Replacements in an antibody Fv directed at a bacterial flagellar FlbD family protein

The binder, an antibody Fv, covers a surface of the flagellar FlbD family protein made mostly of strands and their connecting loops, where acidic residues and lysines lie among hydrophobic side chains. Every structure and effect reported here is computed rather than measured.

Target sequence: MIKLTKLNNSEIVINDDLIEFVEAIPDTIISFTDGKKIMVKESPDEVIRKVAAFRRLAAGIDPVSDRKQE

Starting design: VH: EVQLVESGGDLVKPGGSLKLSCAASGFTDNYAWMSWVRQTPDKRLEWVATISAGGSRTYYPDTVKGRFTISRDNAKNTLYLQMSSLKSEDTAMYYCTREKVEGDEVLTGLFYWGQGTSVTVSS VL: NIMMTQSPSSLAVSAGEKVTMNCKSSQSLTAGLDNENLLAWYQQKPGQSPKLLIYWASNRESGVPDRFTGSGSGTDFTLTISSVQTEDLAVYYCHQSYGSHRQTFGGGTKLEIK

Structure prediction before any mutation:
Amino acid sequence: MIKLTKLNNSEIVINDDLIEFVEAIPDTIISFTDGKKIMVKESPDEVIRKVAAFRRLAAGIDPVSDRKQE
Amino acid sequence: EVQLVESGGDLVKPGGSLKLSCAASGFTDNYAWMSWVRQTPDKRLEWVATISAGGSRTYYPDTVKGRFTISRDNAKNTLYLQMSSLKSEDTAMYYCTREKVEGDEVLTGLFYWGQGTSVTVSS
Amino acid sequence: NIMMTQSPSSLAVSAGEKVTMNCKSSQSLTAGLDNENLLAWYQQKPGQSPKLLIYWASNRESGVPDRFTGSGSGTDFTLTISSVQTEDLAVYYCHQSYGSHRQTFGGGTKLEIK
Repeated sequence: MIKLTKLNNSEIVINDDLIEFVEAIPDTIISFTDGKKIMVKESPDEVIRKVAAFRRLAAGIDPVSDRKQE
Repeated sequence: EVQLVESGGDLVKPGGSLKLSCAASGFTDNYAWMSWVRQTPDKRLEWVATISAGGSRTYYPDTVKGRFTISRDNAKNTLYLQMSSLKSEDTAMYYCTREKVEGDEVLTGLFYWGQGTSVTVSS
Repeated sequence: NIMMTQSPSSLAVSAGEKVTMNCKSSQSLTAGLDNENLLAWYQQKPGQSPKLLIYWASNRESGVPDRFTGSGSGTDFTLTISSVQTEDLAVYYCHQSYGSHRQTFGGGTKLEIK
């Protein structure tokens, strides 16, 4: 689950496992595997980072500890 | 005030090629997916191609895959369908279609249809 | 592919009568994200392009008379016209857009007005 910002500045929490792909034109459009689409203020890179951060958290990996292990 | 106008339909021989265009006007965004839908002489509707809003993804049914190519130029607000290796079964009215963007949502469905352009494939 | 089956293939009614037509899909059209059903209904009058009436199974598009009602979920969907008008003479199509990339239409229901 990740938090995103809709174009009207309201917050939405989505299941990131349902994301199929992301485009920016120039706003970011997230396309889901079921065919639904939402527009968000986050860039594609910011979406990628939020997904990565959530997956580390869900796996019990502390982001700070992970960086220190490099 | 929004409008889709198809062009490029013609009479062609089997094995021939044709490029259809669709001019979109009055839309204030590029966030909608666009599709080509054809209506055969028996009045059946058949989806033939879809392109994502940014153009990074294209989709086709097996009946046209490898023969048809959908593309879009968002700067010109134009959708294209390049057709090759045309068969008599490709004879149809070809419609340009578009989703609707309302607020911060993309409404799925074919909200906008052009008047169509006629393609006849005959010897 | 998701198969779409419409019934009946045709019907004739008098103006003012209630009409019900059905659409069945071979698999669920319910979106995982928000549980909306990705089904639409289109009207095609003679000599015209198709026109969207209903999106997401039950939402009426702007300008569509309230006598048109879409209902159903999952695999079973219904279009109802509560009091048919003479201008409702058309073929009606259902359409699924689940996954957006393998869209299919029903075979249509032809409505005639006596």

Numbering is sequential along each chain and follows no antibody scheme. Initially, VH lies over target F21, E23 and K37 and their neighbours, while VL gathers around target D34, G35 and K36. Each candidate is built on the working design, the best so far.

(1) VL H101R replaces a CDR-L3 histidine that has no stable target contact. The candidate should bind about as avidly as the working design, which stays unchanged. The arginine forms a salt bridge with target E20, but VL S100 loses its hydrogen bond to the target G35 backbone, perhaps offsetting the gain.

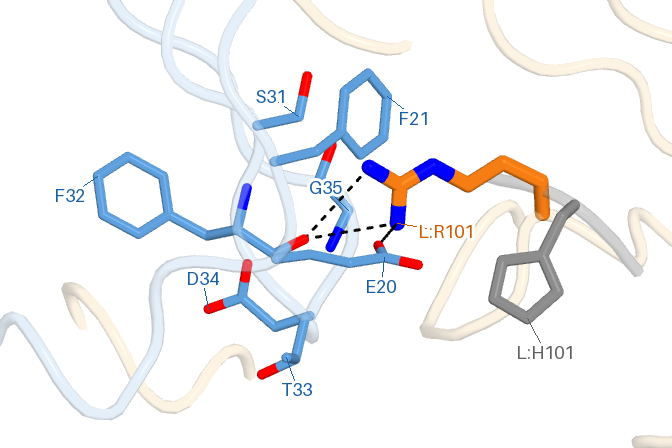
VL H101R near target E20, F21 and G35, with the old side chain gray, the new one orange and target residues blue. In every panel, a dashed line is a polar contact in that particular model; the text goes by what most predictions agree on, which may be fewer bonds.

(2) VH G54Y + VL E36Q alters a CDR-H2 glycine whose backbone hydrogen-bonds to target E23 and a CDR-L1 glutamate that grazes target K36. Predicted association is strongly disfavored relative to the working design. No reliable binding arrangement emerges. Tyrosine may distort the turn around target E23, but the two replacements cannot be separated.

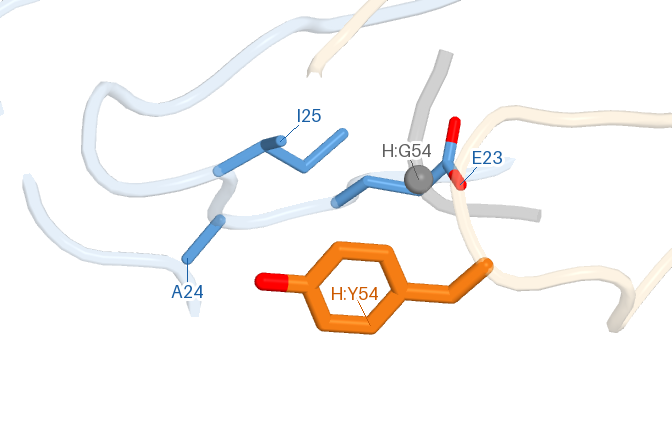
VH G54Y beside target E23, A24 and I25.

(3) VL L38I changes a CDR-L1 leucine in faint contact with target D34 and K36. Computed affinity is lower than that of the working design. Isoleucine rests against target K36, while VL A31 loses its packing there and VH S56 its packing on target E23. Branching nearer the backbone may shift neighbouring residues.

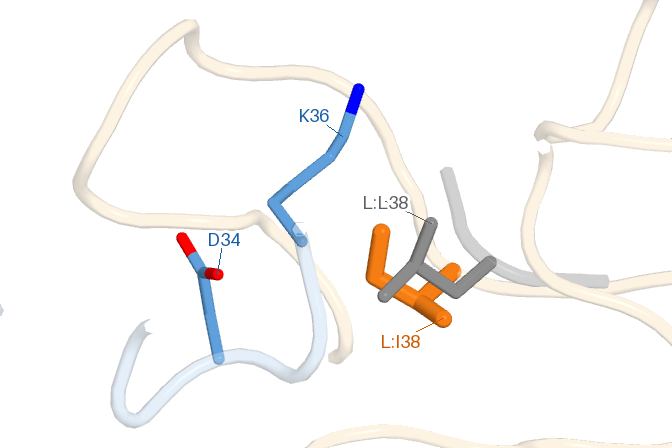
VL L38I with target D34 and K36.

(4) VL Y98T replaces a CDR-L3 tyrosine lying against target D34. This candidate should bind less avidly than the working design. Threonine only skims target D34 and G35, and new contacts elsewhere, including VL W56 against target K36, apparently fail to compensate for the missing ring.

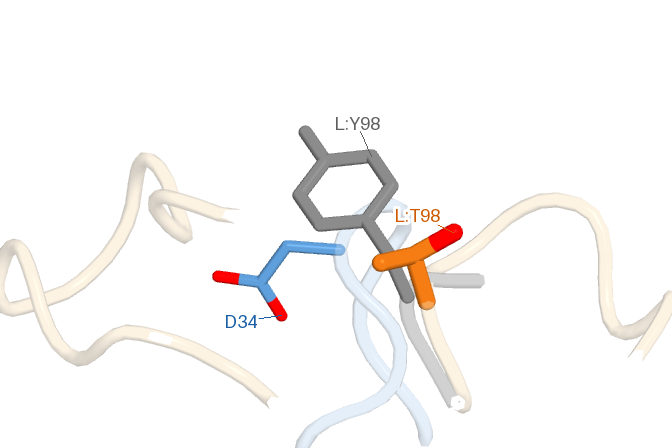
VL Y98T next to target D34.

(5) VL D34E lengthens a CDR-L1 aspartate that sits against target K36 in a salt bridge. Modelled association is disfavored relative to the working design. Glutamate loses that bridge and merely brushes target K6 and I12, and VL L33 loses its backbone hydrogen bond to target D34. Since the charge is conserved, its placement probably matters.

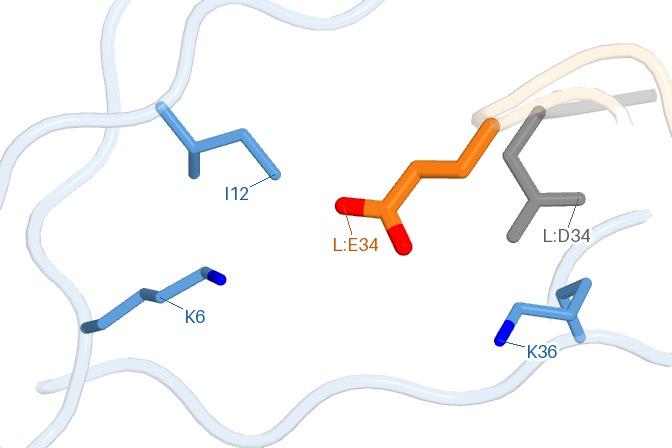
VL D34E with target K6, I12 and K36.

(6) VH A53H + VL W56E changes a CDR-H2 alanine lightly touching target E23, I25 and I29, and a CDR-L2 tryptophan grazing target K36. Predicted affinity falls below that of the working design. Histidine hydrogen-bonds to target E23 and meets I29, and glutamate forms a salt bridge with target K36. However, VH S52 loses contact with target F21 and E23, suggesting that the new interactions displace more useful ones.

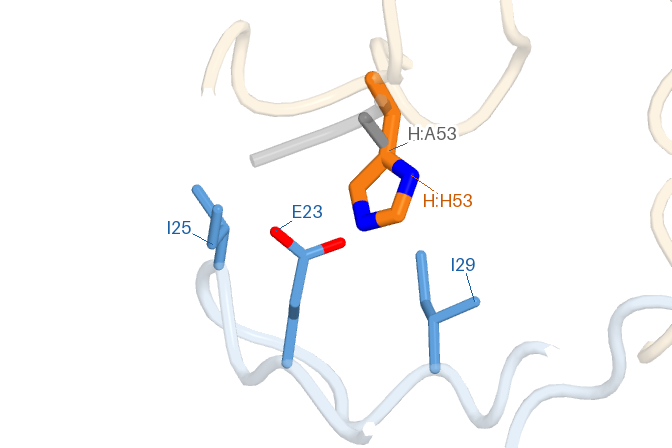
VH A53H among target E23, I25 and I29.

(7) VH W33T + VL Y98N replaces the CDR-H1 tryptophan resting on target F21 and K37 and the CDR-L3 tyrosine against target D34. The candidate should bind far less avidly than the working design. Its placement on the target is uncertain. Removing an aromatic surface from each chain plausibly leaves too little packing.

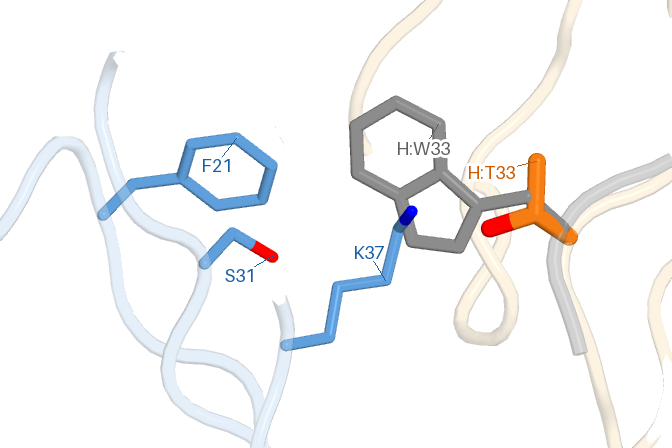
VH W33T, laid onto the earlier design's pose, with target F21, S31 and K37.

(8) VH E105I + VL A31R alters a CDR-H3 glutamate that brushes target M39 and a CDR-L1 alanine tucked against target D34 and K36. Computed association is heavily disfavored relative to the working design. No dependable complex is available to explain this. Arginine might be crowded or repelled by target K36, although the VH replacement could also contribute.

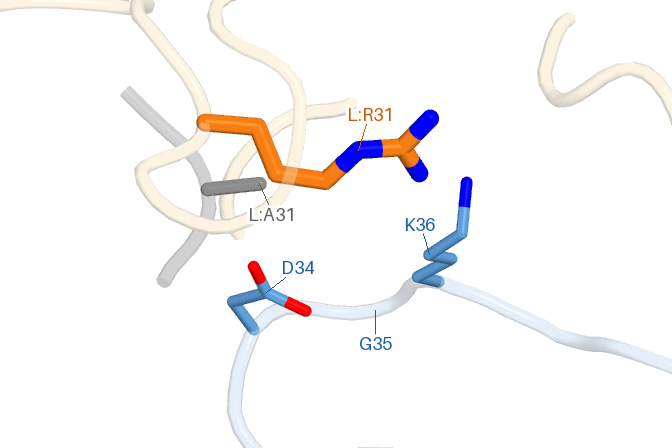
VL A31R beside target D34, G35 and K36.

(9) VH V106I enlarges a CDR-H3 valine that leans on target K37. Predicted affinity is higher than that of the working design, and the replacement is carried forward. Isoleucine keeps target K37 and also reaches I29 and M39, while VH E99 gains packing against the same lysine. The extra carbon probably fills space over this hydrophobic patch.

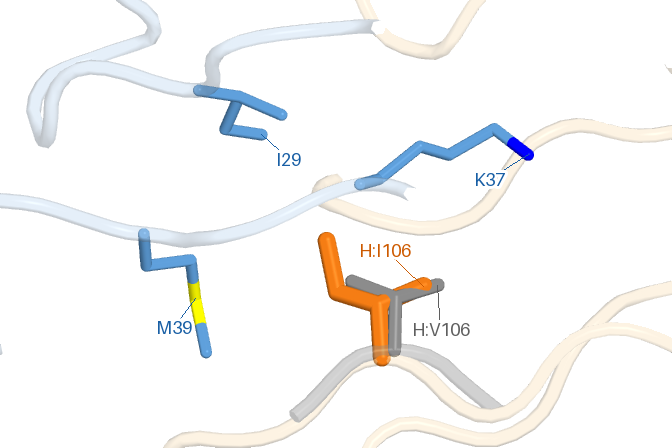
VH V106I with target I29, K37 and M39.

(10) VH W33I puts an aliphatic residue in place of the CDR-H1 tryptophan covering target F21 and K37. The candidate should bind much less avidly than the working design. Isoleucine scarcely reaches target K37, and VH E99 loses its packing there. Hydrophobicity alone seems insufficient, possibly because a flat ring better supports the lysine's long side chain.

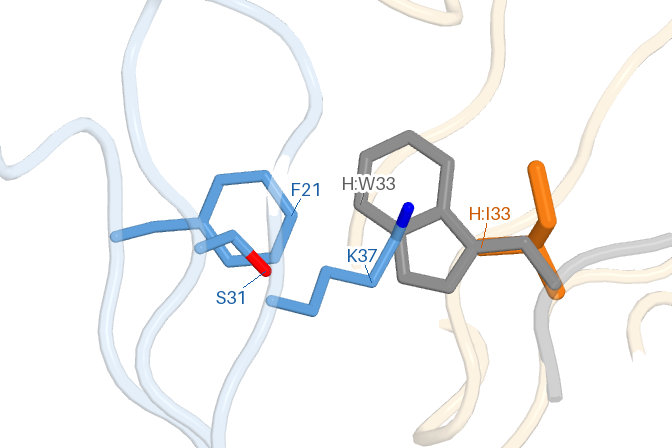
VH W33I near target F21, S31 and K37.

(11) VH Y31N + VH W33F changes two CDR-H1 residues. The tyrosine contacts target I25, D27, I29 and M39, hydrogen-bonding to D27, and the tryptophan covers target F21 and K37. Predicted association is favored over the working design, and both replacements are kept. Asparagine retains the hydrogen bond and the contacts with target I29 and M39, phenylalanine stays against target K37, and the VH A53 backbone gains a hydrogen bond to target E23. Smaller side chains may let VH settle more closely, though neither can be credited alone.

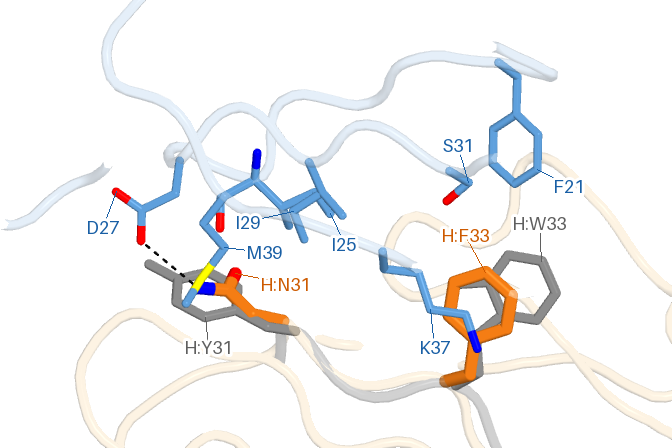
VH Y31N + VH W33F with target F21, D27, I29, K37 and M39.

(12) VH A53K + VL G32Y enlarges two small residues, in CDR-H2 and CDR-L1, whose backbones hydrogen-bond to target E23 and D34, respectively. Modelled affinity is far below that of the working design. Lysine lies along target E23, I25 and I29 and bonds to the D27 backbone, while tyrosine adds packing on target L18 and D34. Yet VH G55 and S56 lose their backbone hydrogen bonds to target E23, a disruption that may outweigh the additions.

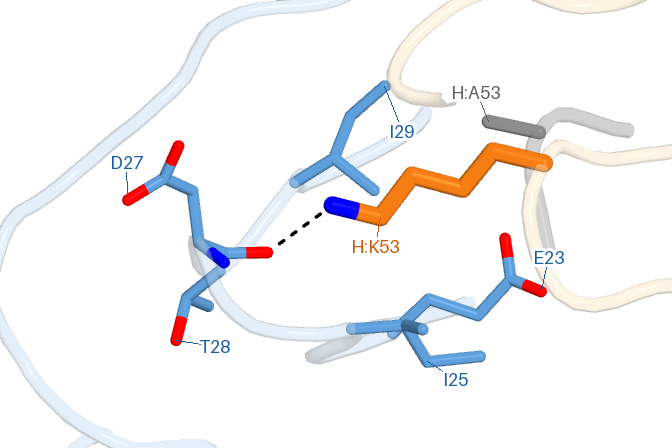
VH A53K among target E23, I25, D27 and I29.

(13) VH N31K + VH D104N changes the CDR-H1 asparagine touching target D27, I29 and M39, and a CDR-H3 aspartate that contacts target L7 and hydrogen-bonds to N8. The candidate should bind about as avidly as the working design and is not adopted. Lysine forms a salt bridge with target D27, whereas the new asparagine keeps only packing on target N8, and a hydrogen bond from VL H101 to target E20 is lost. Gains and losses may cancel.

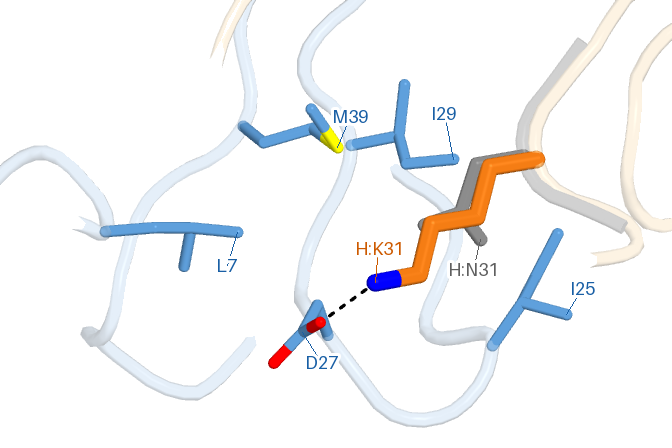
VH N31K near target D27, I29 and M39.

(14) VL A31L adds bulk to the CDR-L1 alanine seated against target D34 and K36. Predicted association is strongly disfavored relative to the working design. The candidate cannot be placed reliably on the target. Because leucine is uncharged and is the only replacement, lack of room is a likely cause, consistent with candidate 8.

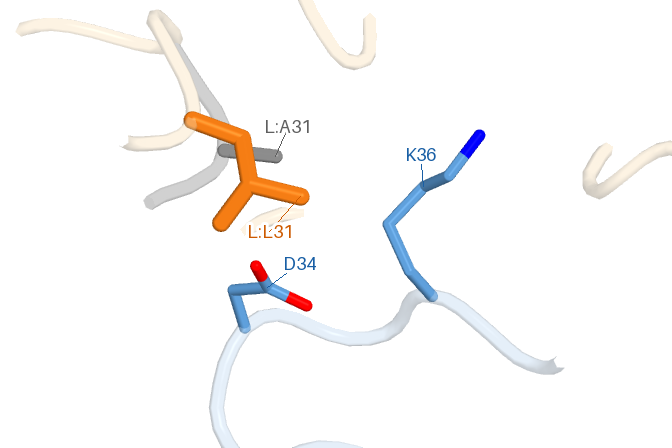
VL A31L, laid onto the earlier design's pose, beside target D34 and K36.

(15) VH D104Y + VH T108L alters CDR-H3 at the aspartate contacting target L7 and N8 and at a threonine skimming target G35 and K36. Computed affinity is much lower than that of the working design. The bound geometry is unresolved, so contacts offer no explanation, though either larger side chain might crowd the loop.

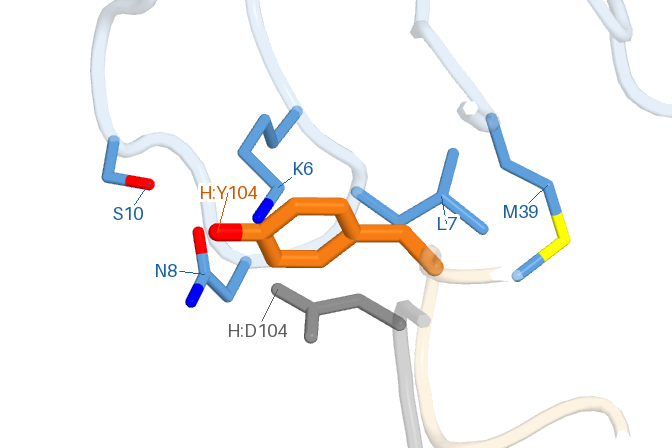
VH D104Y, laid onto the earlier design's pose, near target K6, L7 and N8.

The best design overall is candidate 11, carrying VH Y31N + VH W33F + VH V106I. It is predicted to bind far more strongly than the starting design.

Final design: VH: EVQLVESGGDLVKPGGSLKLSCAASGFTDNNAFMSWVRQTPDKRLEWVATISAGGSRTYYPDTVKGRFTISRDNAKNTLYLQMSSLKSEDTAMYYCTREKVEGDEILTGLFYWGQGTSVTVSS VL: NIMMTQSPSSLAVSAGEKVTMNCKSSQSLTAGLDNENLLAWYQQKPGQSPKLLIYWASNRESGVPDRFTGSGSGTDFTLTISSVQTEDLAVYYCHQSYGSHRQTFGGGTKLEIK

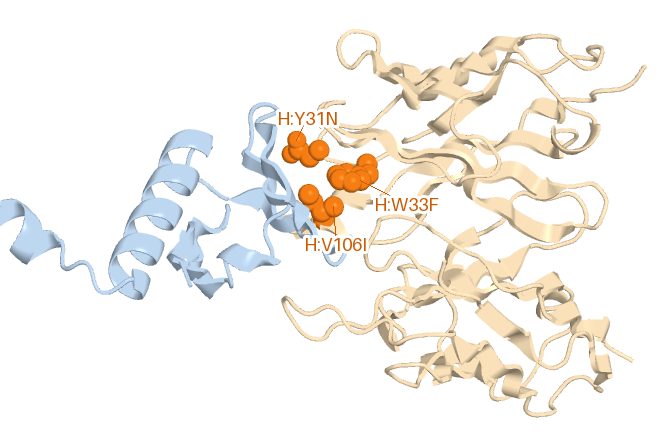
The final complex, with the target pale blue, the binder pale orange and side chains that differ from the start as orange spheres.

The predictions favor a binder that surrounds target K37 with an aromatic ring at VH 33, an acidic partner at VH 99 and isoleucine at VH 106, which also reaches target M39. VH 31 accepts several side chains able to bond with target D27 while touching I29 and M39. The small residues at VH 52 to 56 hold target E23 through hydrogen bonds, mostly from the backbone. Around target D34 and K36, the favored residues are alanine at VL 31, aspartate at VL 34, leucine at VL 38 and tyrosine at VL 98, alongside backbone hydrogen bonds from VL G32, L33 and G99.

The predictions disfavor bulk at VL 31, a longer acid at VL 34 and loss of the ring at VH 33 or VL 98. Large residues at VH 53 or 54 also look unfavorable, although that evidence comes only from paired replacements. Added salt bridges bring no predicted gain in these candidates, each of which also gives up existing contacts.